# A minibinder at the strand and helix of a bacterial dehydratase

A histidine on a loop marked one end of the site on the target, a putative bacterial pterin-4-alpha-carbinolamine dehydratase. Beyond it ran a strand with backbone groups available for pairing, flanked by a helix. A 73-residue minibinder was varied against this surface. All structures and binding changes were computed rather than measured, reflecting how a predictive model judged each mutant's interface.

Target sequence: MATELVHKHCEPCSEDTPPLTGDALEPYQGQLSGRWEVKEEHHLVGTFEFADFVGALAFTNRVGELAEAEGHHPEICLTWGRATVKIWTHAIDGLSENDFILAAKIDESEGVS

Starting binder: QEEVIHVDADPDAPHYIAIELFPLGADEDSHDRLSVRFLPDPGRSLAAMFEEPMRLFAERGRPLESIRIRRKN

Backbone model:
Amino acid sequence: MATELVHKHCEPCSEDTPPLTGDALEPYQGQLSGRWEVKEEHHLVGTFEFADFVGALAFTNRVGELAEAEGHHPEICLTWGRATVKIWTHAIDGLSENDFILAAKIDESEGVS
Amino acid sequence: QEEVIHVDADPDAPHYIAIELFPLGADEDSHDRLSVRFLPDPGRSLAAMFEEPMRLFAERGRPLESIRIRRKN
């Protein structure tokens, strides 16, 4: 994987595309910050901490803008001082390259690597 | 109990964006929440979408614990 995920764009995913599992996940996960975990080989969960709720809300708005630009939408849960971002590809009920592209762009927008 | 408000979506619409607001003491599995649903609109920012849900929740007079944003496709 020589091409950085952050420079790619999400593409529509065929329902027939097999989900990324096992060793196939490692090259993608290796390009993400340590804030991201792969859960059950099904979705990414990223946890982001802030000083207060206002900061978490502002982050959520930035993620929303990225999601719209990429056409790929996460689930976001906000609590006081924390935002949890869950990403997966609904069409395949699992992980695709798109999920990792979005996560990498979120990392870049927040200044983490 | 979940309270559902449809801003611009038919209750039977197959696709929507939900902003779910949970009062203090509720967790993410709780049905004690306000769910405000919108028709997906690529031209509308998420920031603009928060205004009405936050106002509606504030009218209920309960402290806000968490917000969940999800999409039904």
């Amino acid at each position: 994987m020589a091409t950085e995920l952050v420079h790619k764009h999400c593409e529509p995913c065929s329902e027939d595309t097999p989900p990324l599992t096992g060793d196939a996940l490692e090259p993608y996960q290796g390009q993400l910050s340590g804030r991201w975990e792969v859960k059950e080989e099904h979705h990414l969960v990223g946890t982001f901490e802030f000083a207060d709720f206002v900061g978490a809300l502002a982050f959520t708005n930035r993620v929303g803008e990225l999601a719209e630009a990429e056409g790929h939408h996460p689930e976001i849960c906000l609590t006081w001082g924390r935002a949890t971002v869950k990403i997966w590809t609904h069409a395949i009920d699992g992980l695709s390259e798109n999920d990792f592209i979005l996560a990498a762009k979120i990392d870049e927008s927040e200044g983490v690597s | 109990q979940e309270e559902v408000i449809h801003v611009d979506a038919d209750p039977d619409a197959p696709h929507y964006i939900a902003i779910e607001l949970f009062p203090l003491g509720a967790d993410e599995d709780s049905h004690d929440r306000l769910s405000v649903r919108f028709l997906p609109d690529p031209g509308r920012s998420l920031a603009a979408m928060f205004e009405e849900p936050m106002r509606l929740f504030a009218e209920r007079g309960r402290p806000l614990e968490s917000i969940r944003i999800r999409r039904k496709n």

In the starting complex, the binder's fourth strand paired with the target's strand, Ile67 forming backbone hydrogen bonding with target Leu78, and Ile69 with target Ile76. The binder's first helix brought Leu46, Ala47 and Phe50 against the target's helix. Each mutant was made from, and compared with, the best design so far, called the reference.

## The histidine loop and the paired strand

The first mutant combined A47Y and R71L. Binder Ala47 had made a backbone hydrogen bond to target Asn61, while Arg71, on the fourth strand, had rested against target His73 and hydrogen-bonded to it. With these swaps, predicted affinity fell sharply, and the starting design remained the reference. The mutant could not be placed reliably on the target. A bulky tyrosine may have crowded the helices, or leucine may have served the loop poorly, but the effects were not separated.

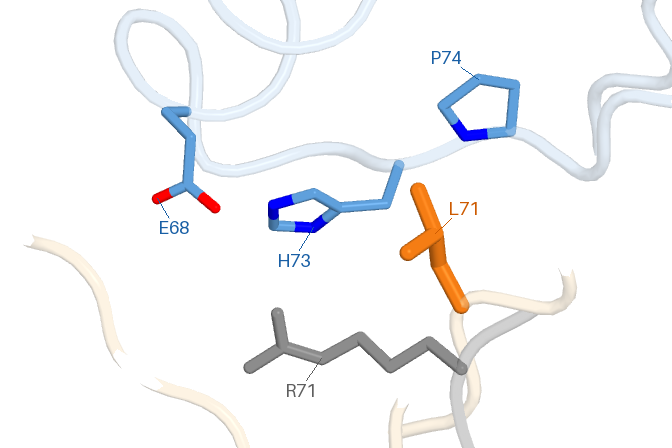
R71L is shown near target Glu68, His73 and Pro74, with the old side chain gray, the new one orange and the target's residues blue. These views use one predicted model apiece and draw its polar contacts as dashes; some don't hold up in repeat predictions, and the text doesn't count them.

R71W replaced the same arginine beside target His73, this time alone. Per the model, it probably enhanced recognition of the target, and the mutant became the reference. The tryptophan lay against target Gly64, His73, Pro74 and Ile76 and hydrogen-bonded to target Glu68, while binder Leu46 gained contact with target Asn61. The indole probably suited this junction of helix, loop and strand because it offers both a broad face and a hydrogen-bond donor.

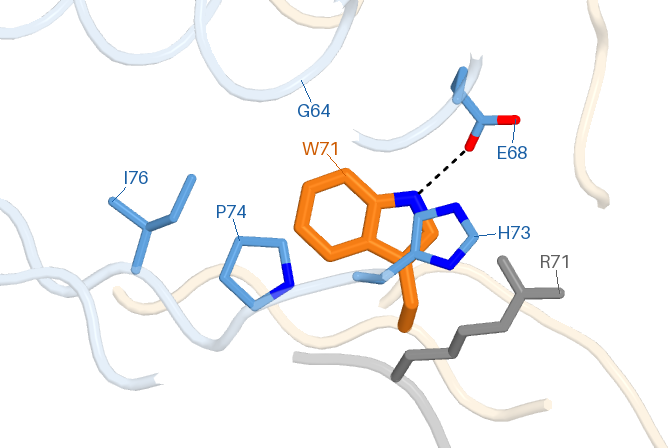
R71W is shown with target Gly64, Glu68, His73, Pro74 and Ile76.

I67G removed a binder side chain that had touched target Phe53, at a position paired through its backbone with target Leu78. Against the reference, predicted binding was far weaker, and the swap was dropped. No dependable arrangement of the complex emerged. Glycine can make the same backbone bonds, so the likely costs were lost nonpolar contact and a floppier strand.

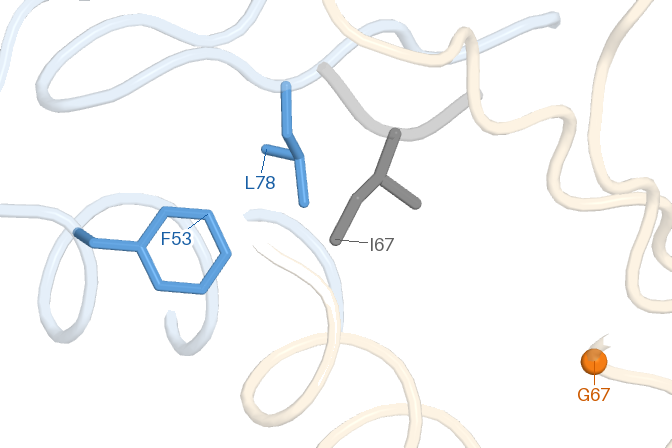
I67G, laid onto the earlier design's pose, is shown with target Phe53 and Leu78.

A47S added a hydroxyl to the binder alanine that had both touched target Asn61 and made a backbone hydrogen bond to it. Modelled affinity held steady through this change, and alanine stayed. Serine kept the hydrogen bond, though not the close packing, as seems reasonable for a bond that needs no particular side chain.

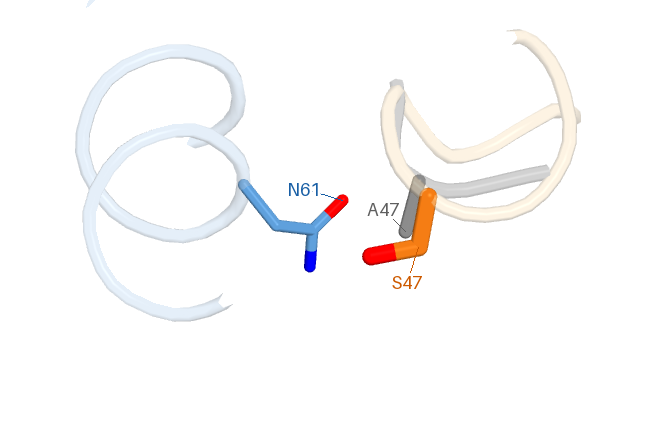
A47S is shown beside target Asn61.

S66N and I67M changed neighbors on the binder's strand. Ser66 had only grazed target Cys77, Leu78 and Thr79, while Ile67 had met target Phe53 and paired with Leu78. In the model, the swaps probably impaired recognition, and neither was kept. Asn66 reached target Thr79, Met67 kept the pairing and touched target Phe53 and Leu78, and binder Arg68 gained target Cys77. These contacts did not explain the decline, although both new residues generally favor strands less than isoleucine does.

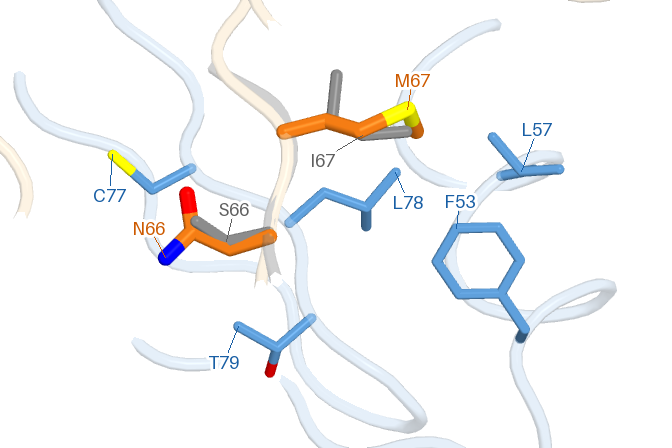
I67M and S66N are shown with target Phe53, Leu57, Cys77, Leu78 and Thr79.

S66F, on its own, put an aromatic ring in place of the serine that had skimmed the target's strand. Compared with the reference, computed binding was stronger, and the swap was carried forward. Binder Phe66 and Arg68 both now rested on target Cys77. A larger nonpolar side chain probably covered the cysteine as serine could not.

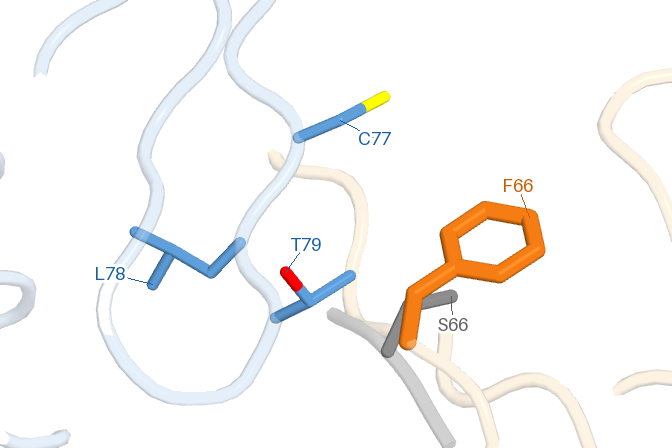
S66F is shown with target Cys77, Leu78 and Thr79.

W71L exchanged the tryptophan that had spanned target Gly64, His73, Pro74 and Ile76 and bonded to Glu68. So modified, the binder suffered a steep fall in predicted affinity, and tryptophan was retained. Leucine reached only target His73, and binder Ala47 lost its packing against target Asn61. A new salt bridge from binder Arg70 to target Glu75 did not compensate. Nonpolar character alone apparently could not replace the indole's breadth and hydrogen bond.

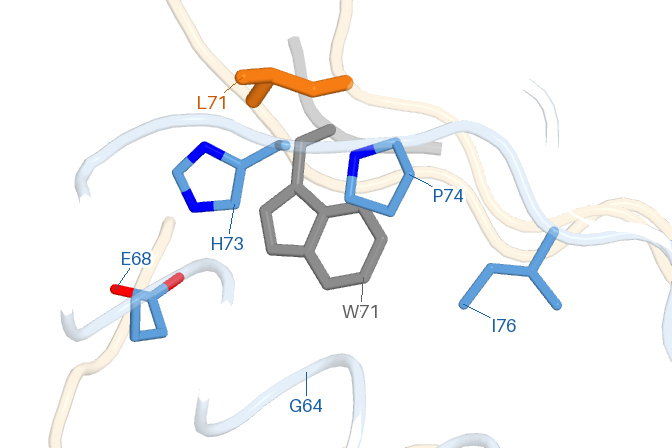
W71L is shown with target Gly64, Glu68, His73, Pro74 and Ile76.

## The facing helices

E51L altered a glutamate on the binder's helix that had no lasting contact with the target. The model suggested that recognition was probably left intact, and the reference stood. Leucine found no steady partner either, so the added nonpolar surface presumably had nothing to bury itself against.

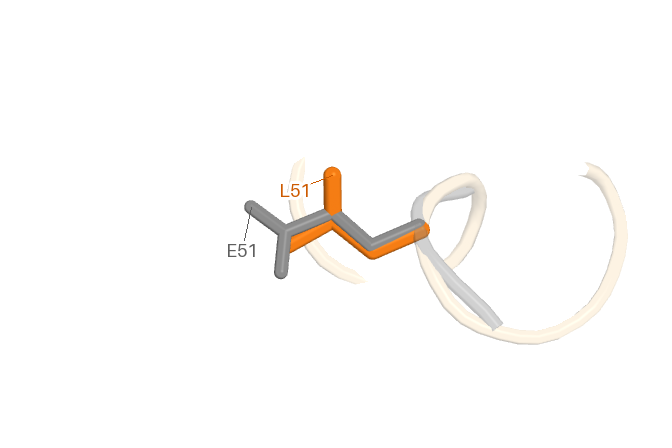
E51L is shown with no target residue close enough to be drawn.

S45R and F50R introduced arginines at a binder loop serine that had brushed target Asn61 and a helix phenylalanine that had leaned on target Leu57 and Leu78. Relative to the reference, expected binding was much weaker, and both were discarded. Arg45 formed a salt bridge with target Glu68, and Arg50 lay against target Asn61 with a backbone hydrogen bond to it. Binder Leu46 moved from target Thr60 to target Glu65 and Glu68, leaving Thr60 to binder Met49, and both Leu46 and Ala47 lost their backbone bonds to target Asn61. The helix seemed to have slid, perhaps driven by charge at the leucine patch, perhaps drawn by the new salt bridge.

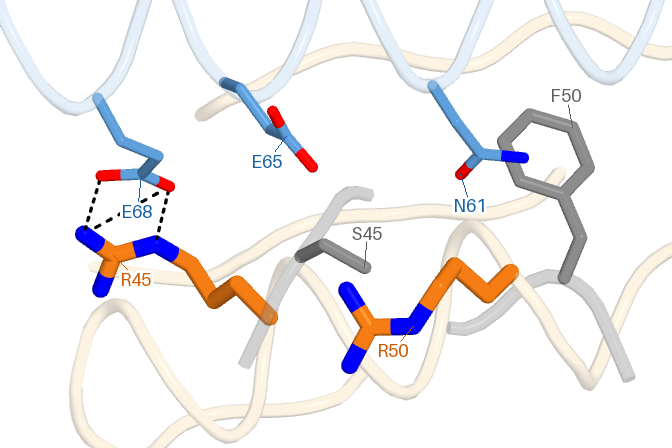
F50R and S45R are shown with target Asn61, Glu65 and Glu68, the old binder laid onto the new pose.

F50I replaced the same ring over target Leu57 and Leu78 with a smaller, branched hydrocarbon. Through this swap, predicted affinity rose, giving a new reference. Ile50 itself made only glancing contact with those leucines, but binder Leu46 gained target Gly64, Met54 gained target Phe53, and Ile67 gained target Leu78. Binder Arg70 and Trp71 drew back from target Glu75 and Gly64, respectively. Less bulk, still nonpolar, may have let the surrounding residues settle closer.

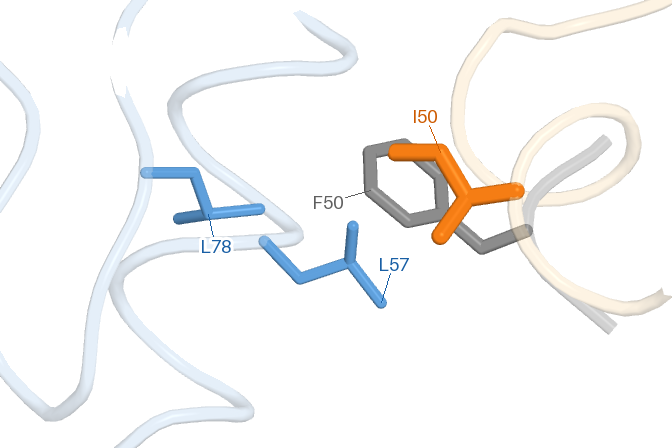
F50I is shown with target Leu57 and Leu78.

## Along the strand and its flanks

W71S put a small polar residue where the binder's indole had covered target His73, Pro74 and Ile76 and bonded to Glu68. According to the model, it probably impaired recognition, and it was not adopted. Serine scarcely reached target His73, and binder Ile67 lost its packing with target Leu78, although binder Arg68 gained a salt bridge to target Glu75. Uncovering the loop was the likely cost.

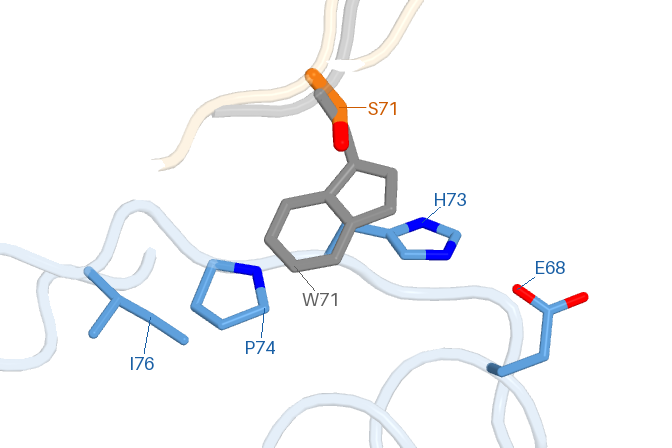
W71S is shown with target Glu68, His73, Pro74 and Ile76.

L46V and E65Q came together. On the binder's helix, Leu46 had touched target Thr60 and Gly64 and made a backbone bond to Asn61; on its strand, Glu65 had just brushed target Thr79. Set against the reference, predicted binding was equivalent, and neither swap was retained. Val46 kept only the backbone bond, and Gln65 remained marginal. Binder Arg70 and Trp71 regained target Glu75 and Gly64, possibly offsetting the shorter reach of valine.

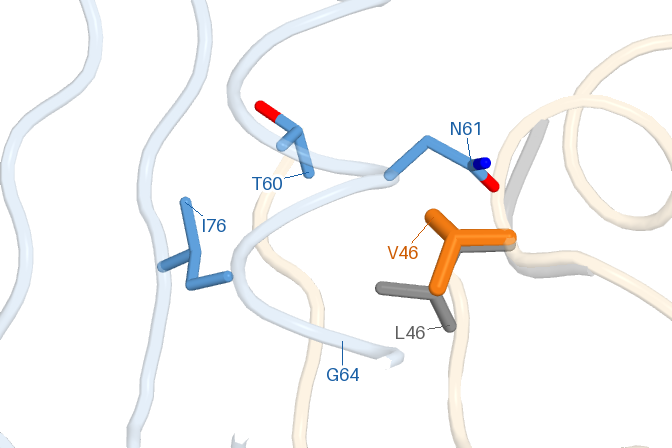
L46V is shown with target Thr60, Asn61, Gly64 and Ile76.

R70K changed a strand arginine that had lightly touched target Pro74 and Glu75. The modified binder's computed affinity held steady, and arginine stayed. Lysine lay more closely against target Glu75, but with the positive charge conserved, the difference apparently mattered little.

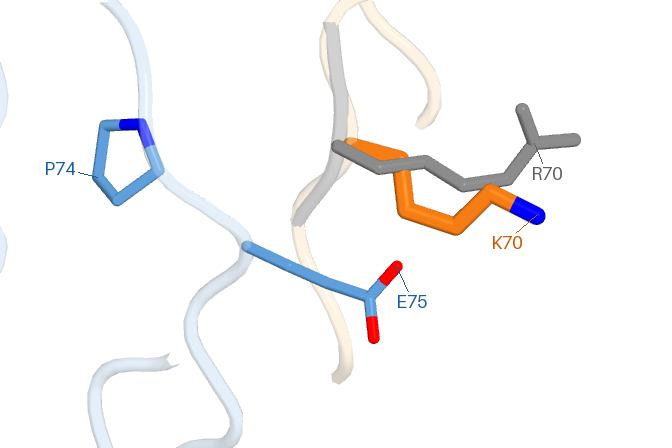
R70K is shown with target Pro74 and Glu75.

I67W enlarged the binder isoleucine that had met target Leu78 through both packing and backbone pairing. Per the model, recognition was probably impaired severely, and the reference was unchanged. Tryptophan kept the pairing and touched target Phe53, Leu57 and Leu78, while binder Arg70 and Trp71 regained target Glu75 and Gly64. However, binder Leu46 left target Gly64, and Ala47 lost both its bond and its packing with target Asn61. The large ring may have wedged the helices apart, gaining local contact at their expense.

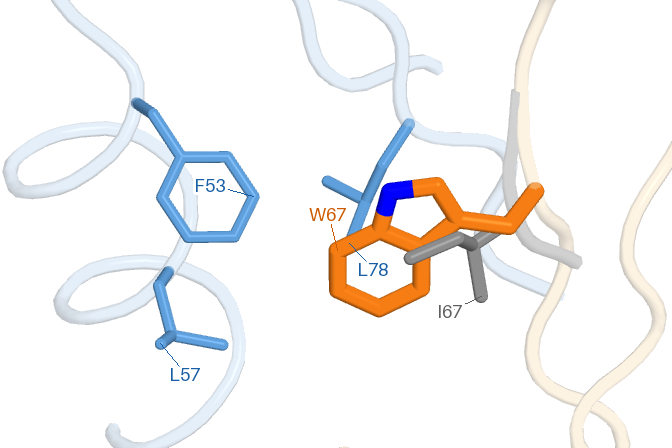
I67W is shown with target Phe53, Leu57 and Leu78.

R68M removed the charge from a binder strand residue that had lain across target Glu75 and Cys77. Beside the reference, modelled binding was about equal, and the swap was left behind. Methionine kept those partners and added target Ile76, while binder Arg70 closed on target Glu75 in a salt bridge. A long side chain seemed sufficient here, at least with another positive residue nearby.

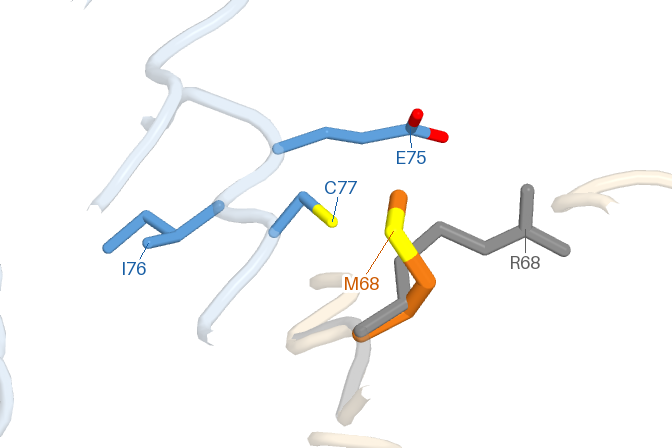
R68M is shown with target Glu75, Ile76 and Cys77.

P53A and F66L changed a binder helix proline with no steady target contact and the strand phenylalanine that had covered target Cys77. With this pair, predicted affinity rose, and both entered the reference. Ala53 remained out of contact, while Leu66 touched target Cys77 and Thr79. Binder Ile50 gained target Leu57 and Arg70 gained target Glu75, though Leu46 lost target Gly64 and its backbone bond to Asn61. Leucine may have fitted the strand better, or removing proline may have regularized the helix; neither swap was tested alone.

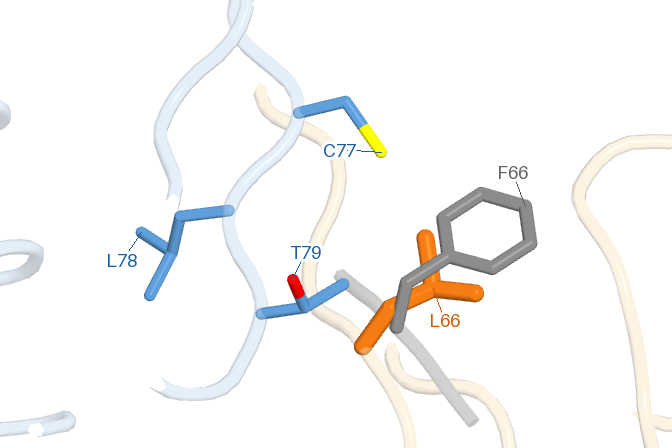
F66L is shown with target Cys77, Leu78 and Thr79.

E65R reversed the charge of the binder glutamate that had grazed target Thr79. By the model's account, recognition probably remained intact, and glutamate was kept. Arginine was just as peripheral, while binder Leu46 regained target Gly64 and Leu66 lost target Cys77. Charge appeared unimportant at this edge.

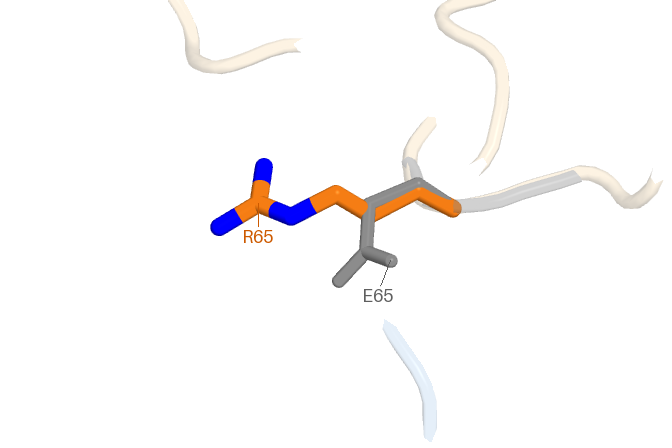
E65R is shown with no target residue near enough to be drawn.

W71V placed a short, branched residue where the binder's tryptophan had touched target Gly64, His73, Pro74 and Ile76 and bonded to Glu68. Versus the reference, predicted binding was weaker, and tryptophan stayed. Valine met only target His73; binder Ala47 also lost its bond to target Asn61, and Leu66 its contact with target Cys77. Although valine suits strands, it presumably lacked the necessary reach.

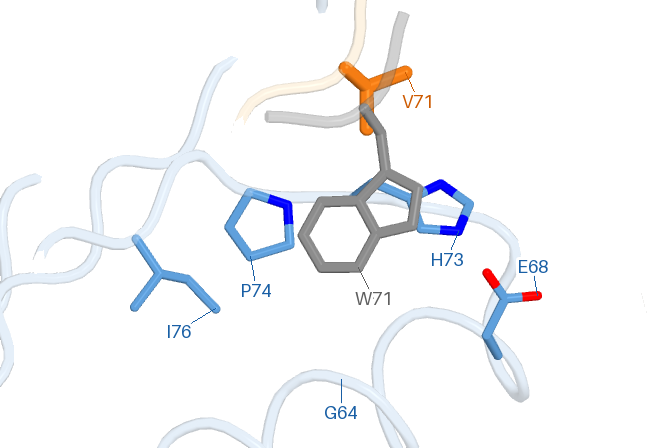
W71V is shown with target Gly64, Glu68, His73, Pro74 and Ile76.

R68K exchanged the binder arginine resting against target Glu75 for another basic residue. Expected affinity held level through the swap, and the reference stood. Lysine kept the contact and formed a salt bridge with that glutamate. Such surface ion pairs often yield little, probably because water competes for both charges.

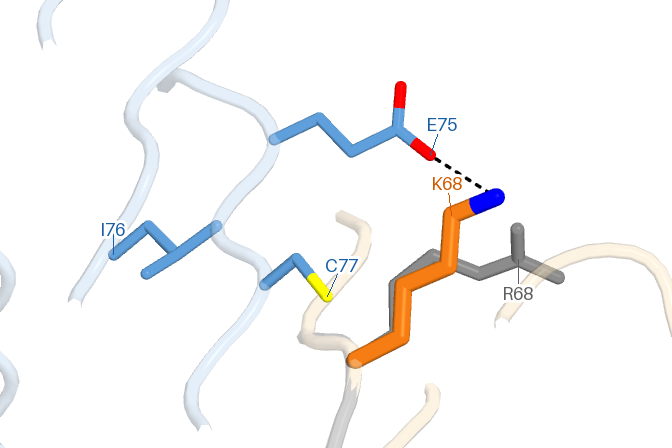
R68K is shown with target Glu75, Ile76 and Cys77.

## The interface as a whole

The best design was the mutant that introduced P53A and F66L. It differed from the start by F50I, P53A, S66L and R71W, was predicted to bind far better, and had a confidently modelled interface.

Final binder: QEEVIHVDADPDAPHYIAIELFPLGADEDSHDRLSVRFLPDPGRSLAAMIEEAMRLFAERGRPLELIRIRWKN

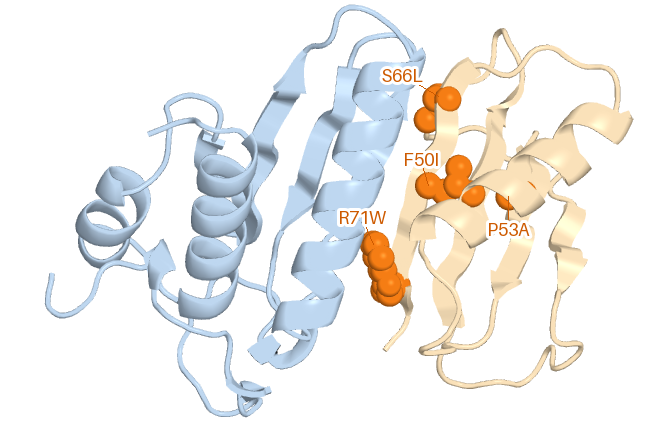
The final complex is shown with the target pale blue, the binder pale orange and the side chains that differ from the start as orange spheres.

The predictions favored a binder strand paired with target Ile76 and Leu78 through Ile69 and Ile67, and anchored by Trp71, which covered the target's His73 loop and hydrogen-bonded to its Glu68. Arginine, leucine, serine and valine all did less well than tryptophan there. Binder position 67 favored the intermediate bulk of isoleucine, and position 66 a nonpolar side chain over target Cys77. On the binder's helix, isoleucine was preferred to phenylalanine at 50, near target Leu57, and either alanine or serine served at 47, against target Asn61.

Binder positions 46, 51, 65, 68 and 70 tolerated the swaps tried, and added salt bridges brought no evident gain. The predictions argued against shrinking the ring at 71, against glycine or tryptophan at 67 and, less certainly because they came in pairs of swaps, against tyrosine at 47 or arginines at 45 and 50. They favored side chains sized to let the strand and helix sit on the target together.